Mutations in a minibinder designed against a YdcF family protein

The target was a YdcF family protein from Imperialibacter sp.

Target sequence: MIRQLESAYPVCDLGQLSLSKEPIPIIVLGAGYGYNEELPPLNRLNITTLGRLAEAVRIYKALPDARVAGSAGQITQPISQAQAIAEGALALGVPPSDTLQLRGALNTWEEAGKFVARFGKGSKVVIATDAIHMPRAMMLFEARGLQPIAAPTNHHIKTEIRLRLLDFLPSTASLRKTELVMHEYLGMLWAKWVLL

Starting minibinder sequence: SGDVAFKILKIIMVIMNGNPDEVEEAIKETKEMIKENFKKLLKLYKKYDKEGKLSKEEEEKVNFYEDLLDLLQMLLNELEKRQEELKKKQ

Folding the sequences together gives this model.
Amino acid sequence: MIRQLESAYPVCDLGQLSLSKEPIPIIVLGAGYGYNEELPPLNRLNITTLGRLAEAVRIYKALPDARVAGSAGQITQPISQAQAIAEGALALGVPPSDTLQLRGALNTWEEAGKFVARFGKGSKVVIATDAIHMPRAMMLFEARGLQPIAAPTNHHIKTEIRLRLLDFLPSTASLRKTELVMHEYLGMLWAKWVLL
Amino acid sequence: SGDVAFKILKIIMVIMNGNPDEVEEAIKETKEMIKENFKKLLKLYKKYDKEGKLSKEEEEKVNFYEDLLDLLQMLLNELEKRQEELKKKQ
């Protein structure tokens, strides 16, 4: 069951996308990296960001006029996530003329905002992000007035759902017995869901 | 937030054991929850755009709505898969 917990968005269909003659930027939404100037660019990216970048490059190679945009903003590191992702794209063979950086965003709403600032409302954009986050990313880009195209990846991320569900459980002394029974019941359902 | 937890539990139970009518109703309710909570999240995001910051409590609400929306969208997908399965058994 959990192995089938995918977003409603299928893997990006390269055949349909390549029928477009318009140049469509591919935005790689940030999911973190660790700066280390002794490591090659790809080794600086965490597995989640690598998965997003890999899908973006796969799509890039199928489209003659696409560009790969590194997205997301500053953490406390010397370079932005946008720059780290763009350097990863260069390492994978995307030429500098086909890379760009959308810096400064600290969340998906701002990532969409930076895209609008660069490309204008109504623009098409391929979004490379985790399957579990894709529906929210699509809604936010649409709310910015963009025309997003889903490129979901990292389909096996499931631990976040389990942790998030626990955050929604009641937590008062007046519900202690009920809470314990529900916690046991949820634990059994969760184990069945995870182990399938 | 306790109300949300019970609604999520109900959705999970319908995915696992619901009849076609229960699945159809749960789909409708889940879509409404997504719509309502997206509006709340968007309001906080627009406040951040305008003011440049959120209070600690408001940041916690943003995280809550982001997580809730991601979960609800996955539950909706599972409900729709279940609905397809039940139609095939007709």

No affinity or structure was measured: every structure and binding outcome here is a computed prediction.

Following I15->R, D70->E and K81->I, the binder was predicted to bind much less tightly than the starting design, which remained the incumbent (the best design so far). Binder D70 had rested against target H133, hydrogen-bonded to it and formed a salt bridge with target R136. In a different binding pose, the longer E70 kept only the hydrogen bond. Binder positions 15 and 81 had little or no contact before or after, so the lost bridge was a plausible but unisolated cause.

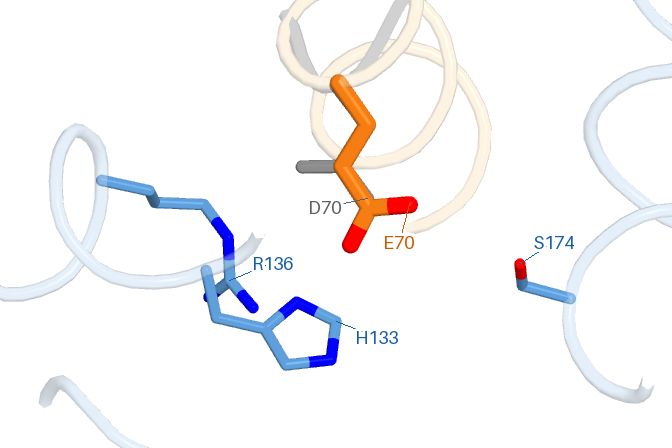
D70->E near target H133, R136 and S174 (blue), with the old side chain gray, the new one orange and the old binder laid onto the new pose. In every panel, a dashed line is a polar contact in that particular model; a bond that most other predictions lack is treated as absent in the text.

The F6->L, L42->K, K46->Y variant was built from the incumbent and was computed to be neither stronger nor weaker, so it was set aside. The smaller binder L6 lost the phenylalanine's contacts with target P170 and M182. Binder K42 left target W109 and only grazed A143, while binder Y46 still lay against W109. Gains elsewhere, including a salt bridge from binder E66 to target R136, may have offset the losses.

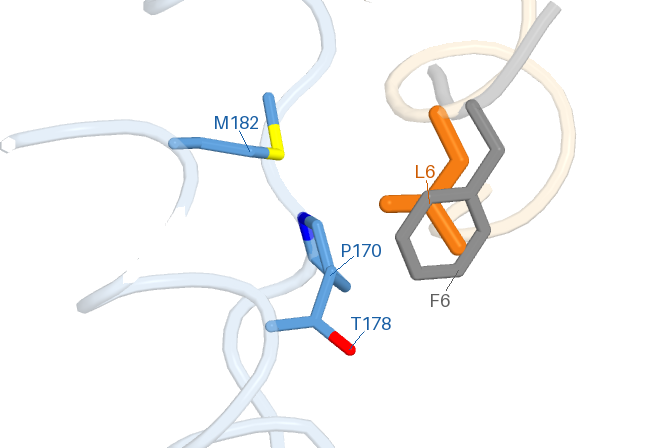
F6->L near target P170, T178 and M182.

Variant D70->N behaved in the model as a severely compromised binder and was discarded. Asparagine is about the size of aspartate but neutral. It hydrogen-bonded to target R136, but the salt bridge and the contacts with target H133 disappeared and the binder moved. This single mutation suggested that the negative charge mattered.

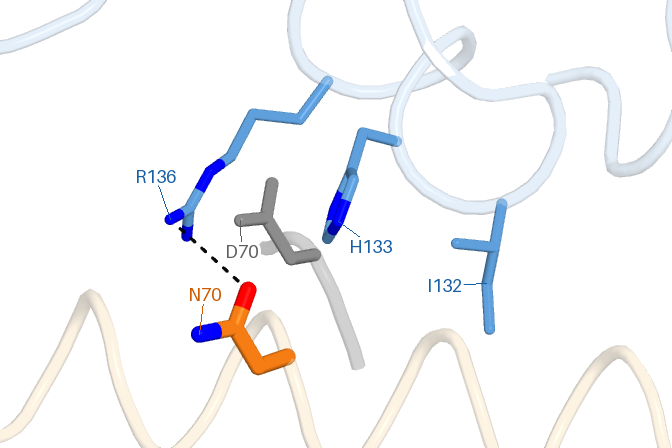
D70->N near target I132, H133 and R136.

D70->Y on the binder left predicted binding down relative to the incumbent, which stayed. With the binder repositioned, the tyrosine lay against target I132, T159 and R164. Its added bulk apparently could not replace the aspartate's polar bonds to target H133 and R136.

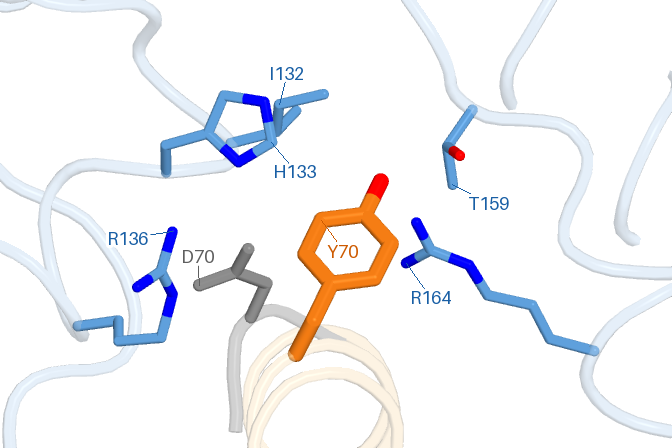
D70->Y near target I132, H133, R136, T159 and R164.

Following M16->E, Y48->K and D67->N, the binder was expected to bind more tightly, and this variant became the incumbent. Binder Y48 had simply rested against target E110, whereas K48 formed a salt bridge with it. Binder E16 gave up the methionine's contact with target L189 and only brushed M1, and binder N67 lost the aspartate's salt bridge to target R164. The new charge pair was an appealing explanation, but the gain could not be assigned to any one mutation.

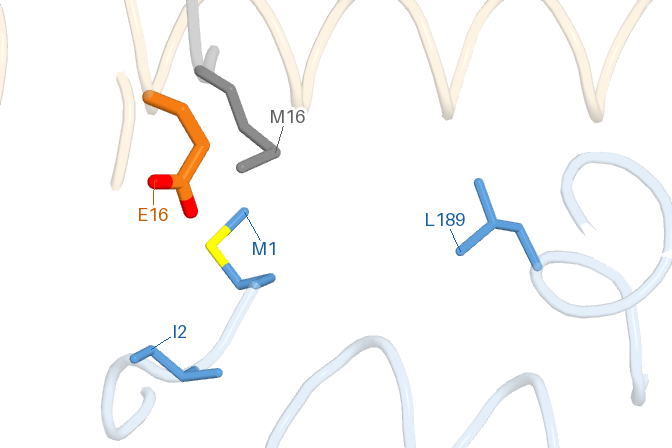
M16->E near target M1, I2 and L189.

The K35->E variant, built from the new incumbent, was predicted to bind about equally and was not kept. Neither side chain had a lasting contact with the target. The binder moved, gaining a salt bridge from its E16 to target K192 while its third helix lost contacts with target L5 and E6, changes that may have balanced out.

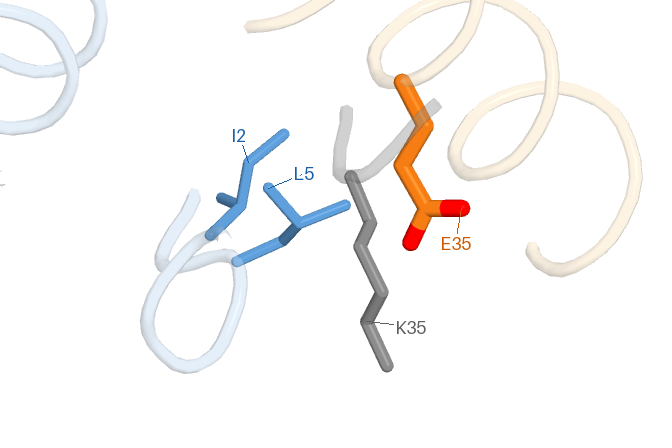
K35->E near target I2 and L5.

Variant Y45->H was modelled as equivalent to the incumbent and did not replace it. Binder Y45 had spanned target N107, W109 and L140, whereas the smaller histidine ring reached only W109. That contact may have sufficed, or a salt bridge from binder E66 to target R136 in the adjusted pose may have compensated.

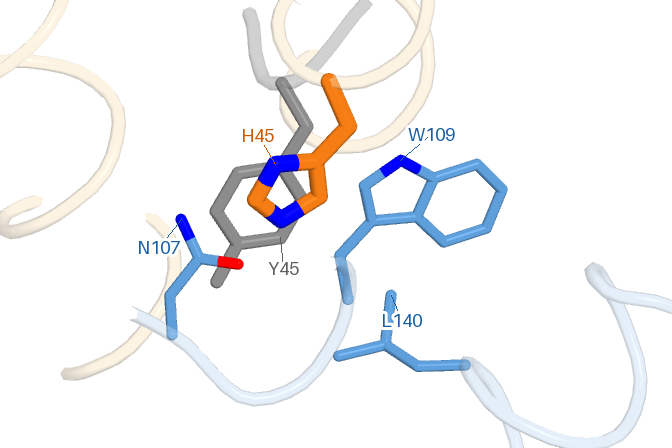
Y45->H near target N107, W109 and L140.

F64->W on the binder left computed binding flat, and the incumbent stood. Binder F64 made no persistent contact in that design, while the larger tryptophan reached target F168. The added aromatic contact brought no evident benefit.

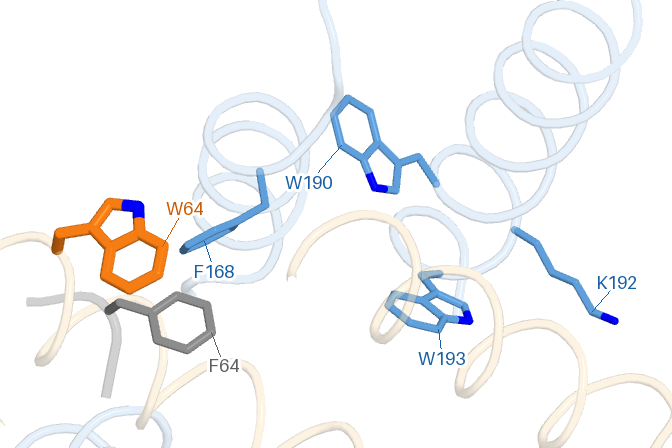
F64->W near target F168, W190, K192 and W193.

Following I34->A, the binder was predicted to bind far less tightly, and the mutation was dropped. Binder I34, in the second helix, had made a hydrophobic contact with target M139. The alanine instead met target L5 as the binder moved, and binder N77 lost its hydrogen bond to the backbone of target E6. The isoleucine's bulk probably helped seat the helix or support the binder's own fold.

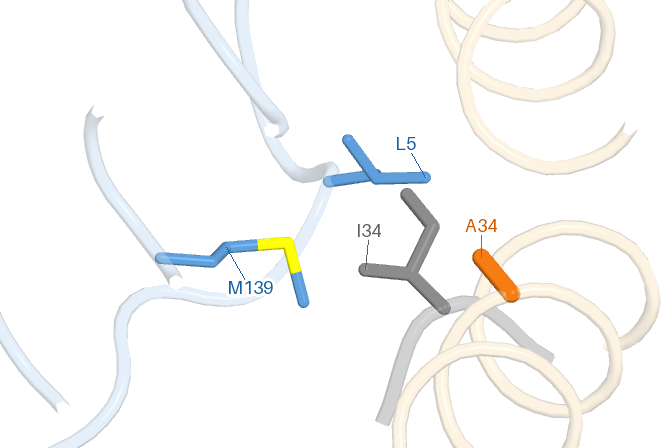
I34->A near target L5 and M139.

The V4->T variant was neither stronger nor weaker than the incumbent in the model and was left behind. Binder position 4 had no sustained target contact with either residue, consistent with its tolerating a polar side chain of similar shape.

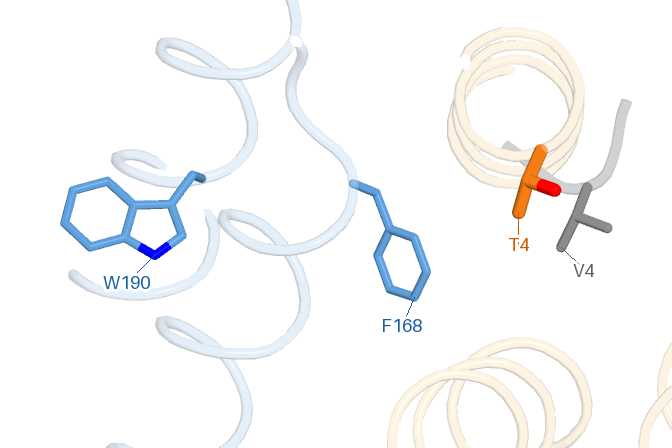
V4->T near target F168 and W190.

Variant I12->L was predicted to match the incumbent, which was retained. Binder I12 had only skimmed target M1, I161 and L189, while leucine settled against L189. Contact between binder L42 and target A143 lapsed. The two equally sized hydrophobic residues seemed interchangeable here.

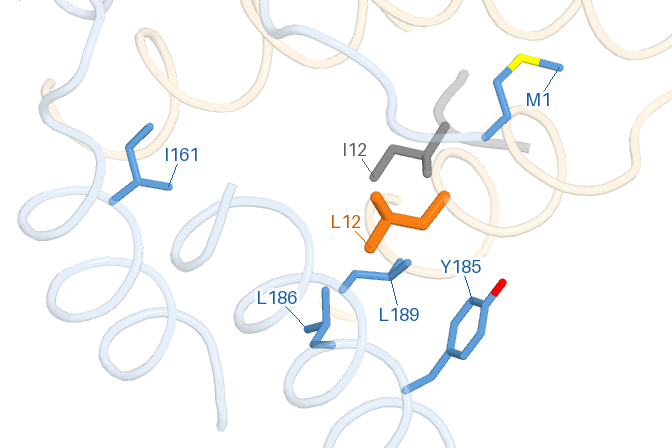
I12->L near target M1, I161, Y185, L186 and L189.

S1->W, N67->L and D70->Y on the binder sent predicted binding sharply down, and none was kept. Binder W1 stayed clear of the target, and binder L67 only grazed target V194. Binder Y70 traded the bonds to target H133 and R136 for contacts with I132 and W193 in an altered pose. D70->Y alone had already been unfavorable, so it probably contributed, although the other mutations may have deepened the loss.

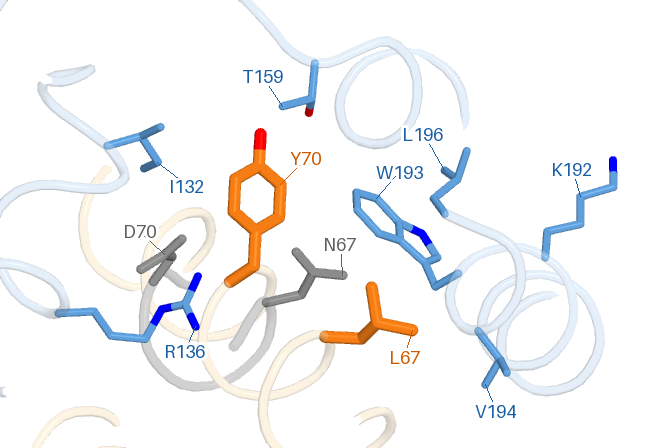
D70->Y and N67->L near target I132, R136, T159, K192, W193 and V194.

Following E66->R, the binder was computed to bind much less tightly, and the incumbent was unchanged. Both side chains lay against target R136, but the arginine brought a positive charge close to it. Repulsion probably explained the displacement of the binder, whose third helix lost contacts with target L5 and E6.

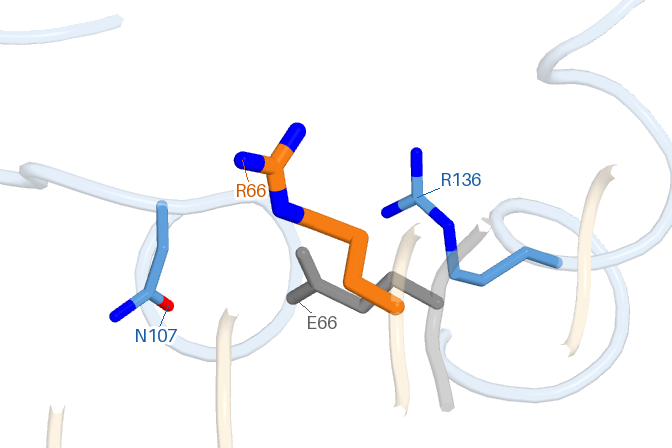
E66->R near target N107 and R136.

The Q73->F variant was predicted to be the stronger binder and became the incumbent. Binder Q73 had contacted only target P135, whereas the phenylalanine also reached L5, E6 and M139. The binder resettled, bringing its K31, I34 and K35 against target L5, while its M74 left L5 and I132 and its N77 lost the hydrogen bond to target E6. The ring appeared to fill a largely hydrophobic patch that glutamine had underused.

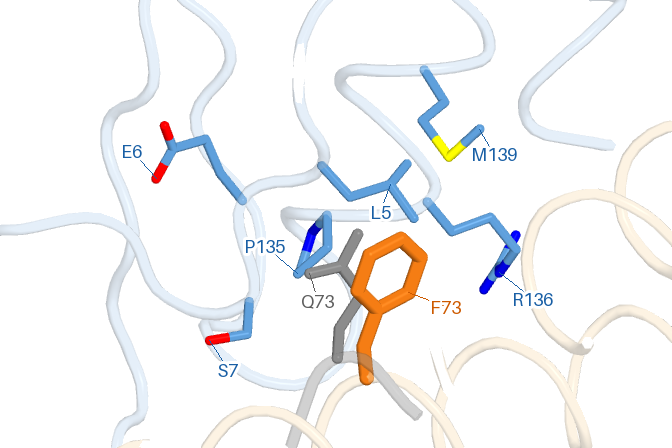
Q73->F near target L5, E6, S7, P135, R136 and M139.

Variant L9->S behaved in the model much like the new incumbent and was not adopted. The small, polar serine still touched target L186, as the leucine had, suggesting that this first-helix contact did not need a large hydrophobic residue.

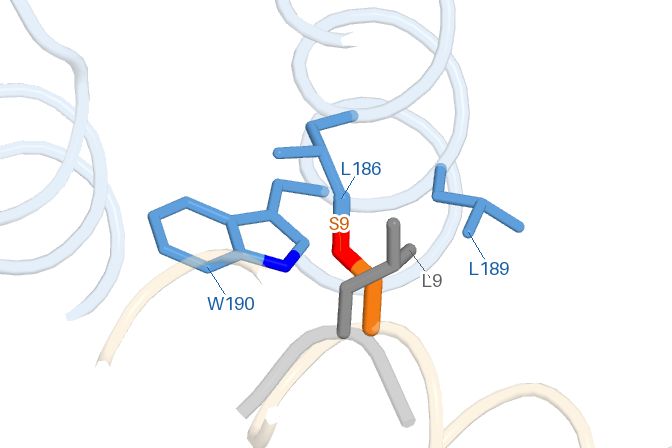
L9->S near target L186, L189 and W190.

D70->R on the binder brought expected binding far below the incumbent's, and the variant was rejected. The aspartate's bonds to target H133 and R136 gave way to a positive charge close to target R136 and R164. The binder moved, and its L69 lost contact with R136. Repulsion probably compounded the loss of the salt bridge.

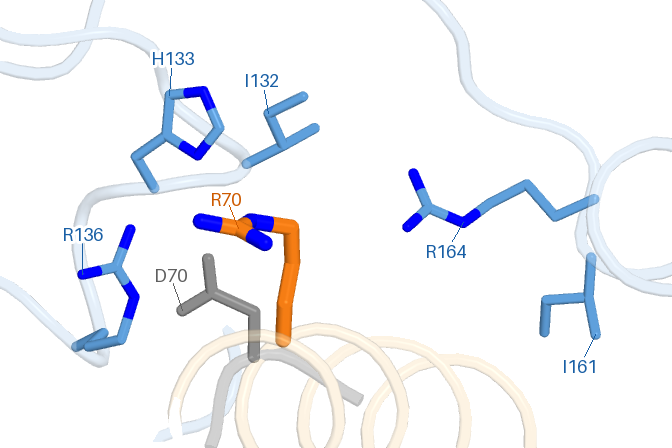
D70->R near target I132, H133, R136, I161 and R164.

Following K48->Y, N67->D and F73->N, the binder was predicted to bind less tightly, and the incumbent held. Binder Y48 touched target E110 without the lysine's salt bridge. Binder D67 regained its bridge to target R164 but also sat near the like-charged target D167. Binder N73 kept only P135 of the phenylalanine's target partners, and the second helix withdrew from target L5. The loss agreed with the earlier benefit of F73, but the three mutations were not separated.

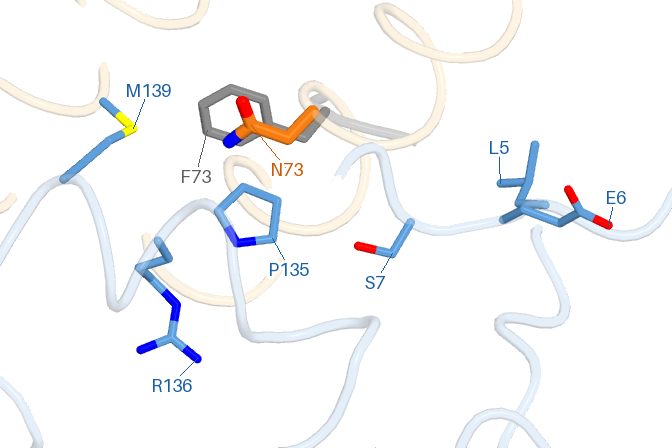
F73->N near target L5, E6, S7, P135, R136 and M139.

The best design overall carried M16->E, Y48->K, D67->N and Q73->F. It was predicted to bind far better than the starting design, and its interface was modelled with confidence.

Final minibinder sequence: SGDVAFKILKIIMVIENGNPDEVEEAIKETKEMIKENFKKLLKLYKKKDKEGKLSKEEEEKVNFYENLLDLLFMLLNELEKRQEELKKKQ

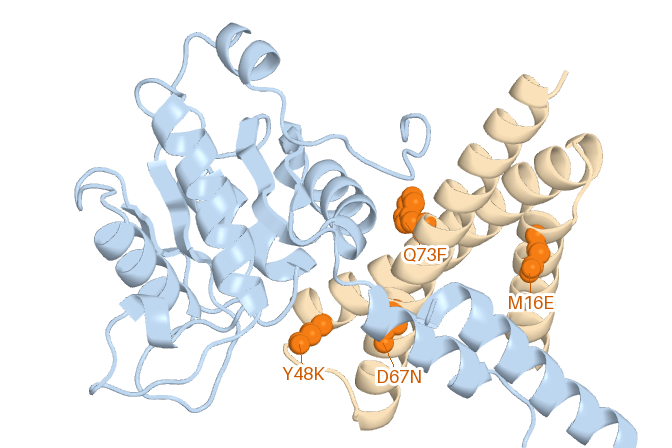
The whole final complex, with the target pale blue, the binder pale orange and side chains differing from the start as orange spheres.

The predictions favored aspartate at binder position 70, where its short, negative side chain engaged both target H133 and R136. Every variant that replaced it fared worse. They also favored an aromatic ring at binder position 73, against target L5, P135 and M139, and the hydrophobic bulk of isoleucine over alanine at binder position 34.

In the final model, binder K48 and E16 formed salt bridges with target E110 and K192, although their benefit was seen only jointly with N67. Binder F38 covered target M139 and L140, and binder D49 bonded to target W109 and R144, but neither was varied. Binder positions 4, 9, 12, 35, 45 and 64 each tolerated the substitution tried, without predicted gain. The predictions argued most clearly against removing D70, shrinking I34 to alanine, or placing a positive charge beside target R136 from binder position 66 or 70.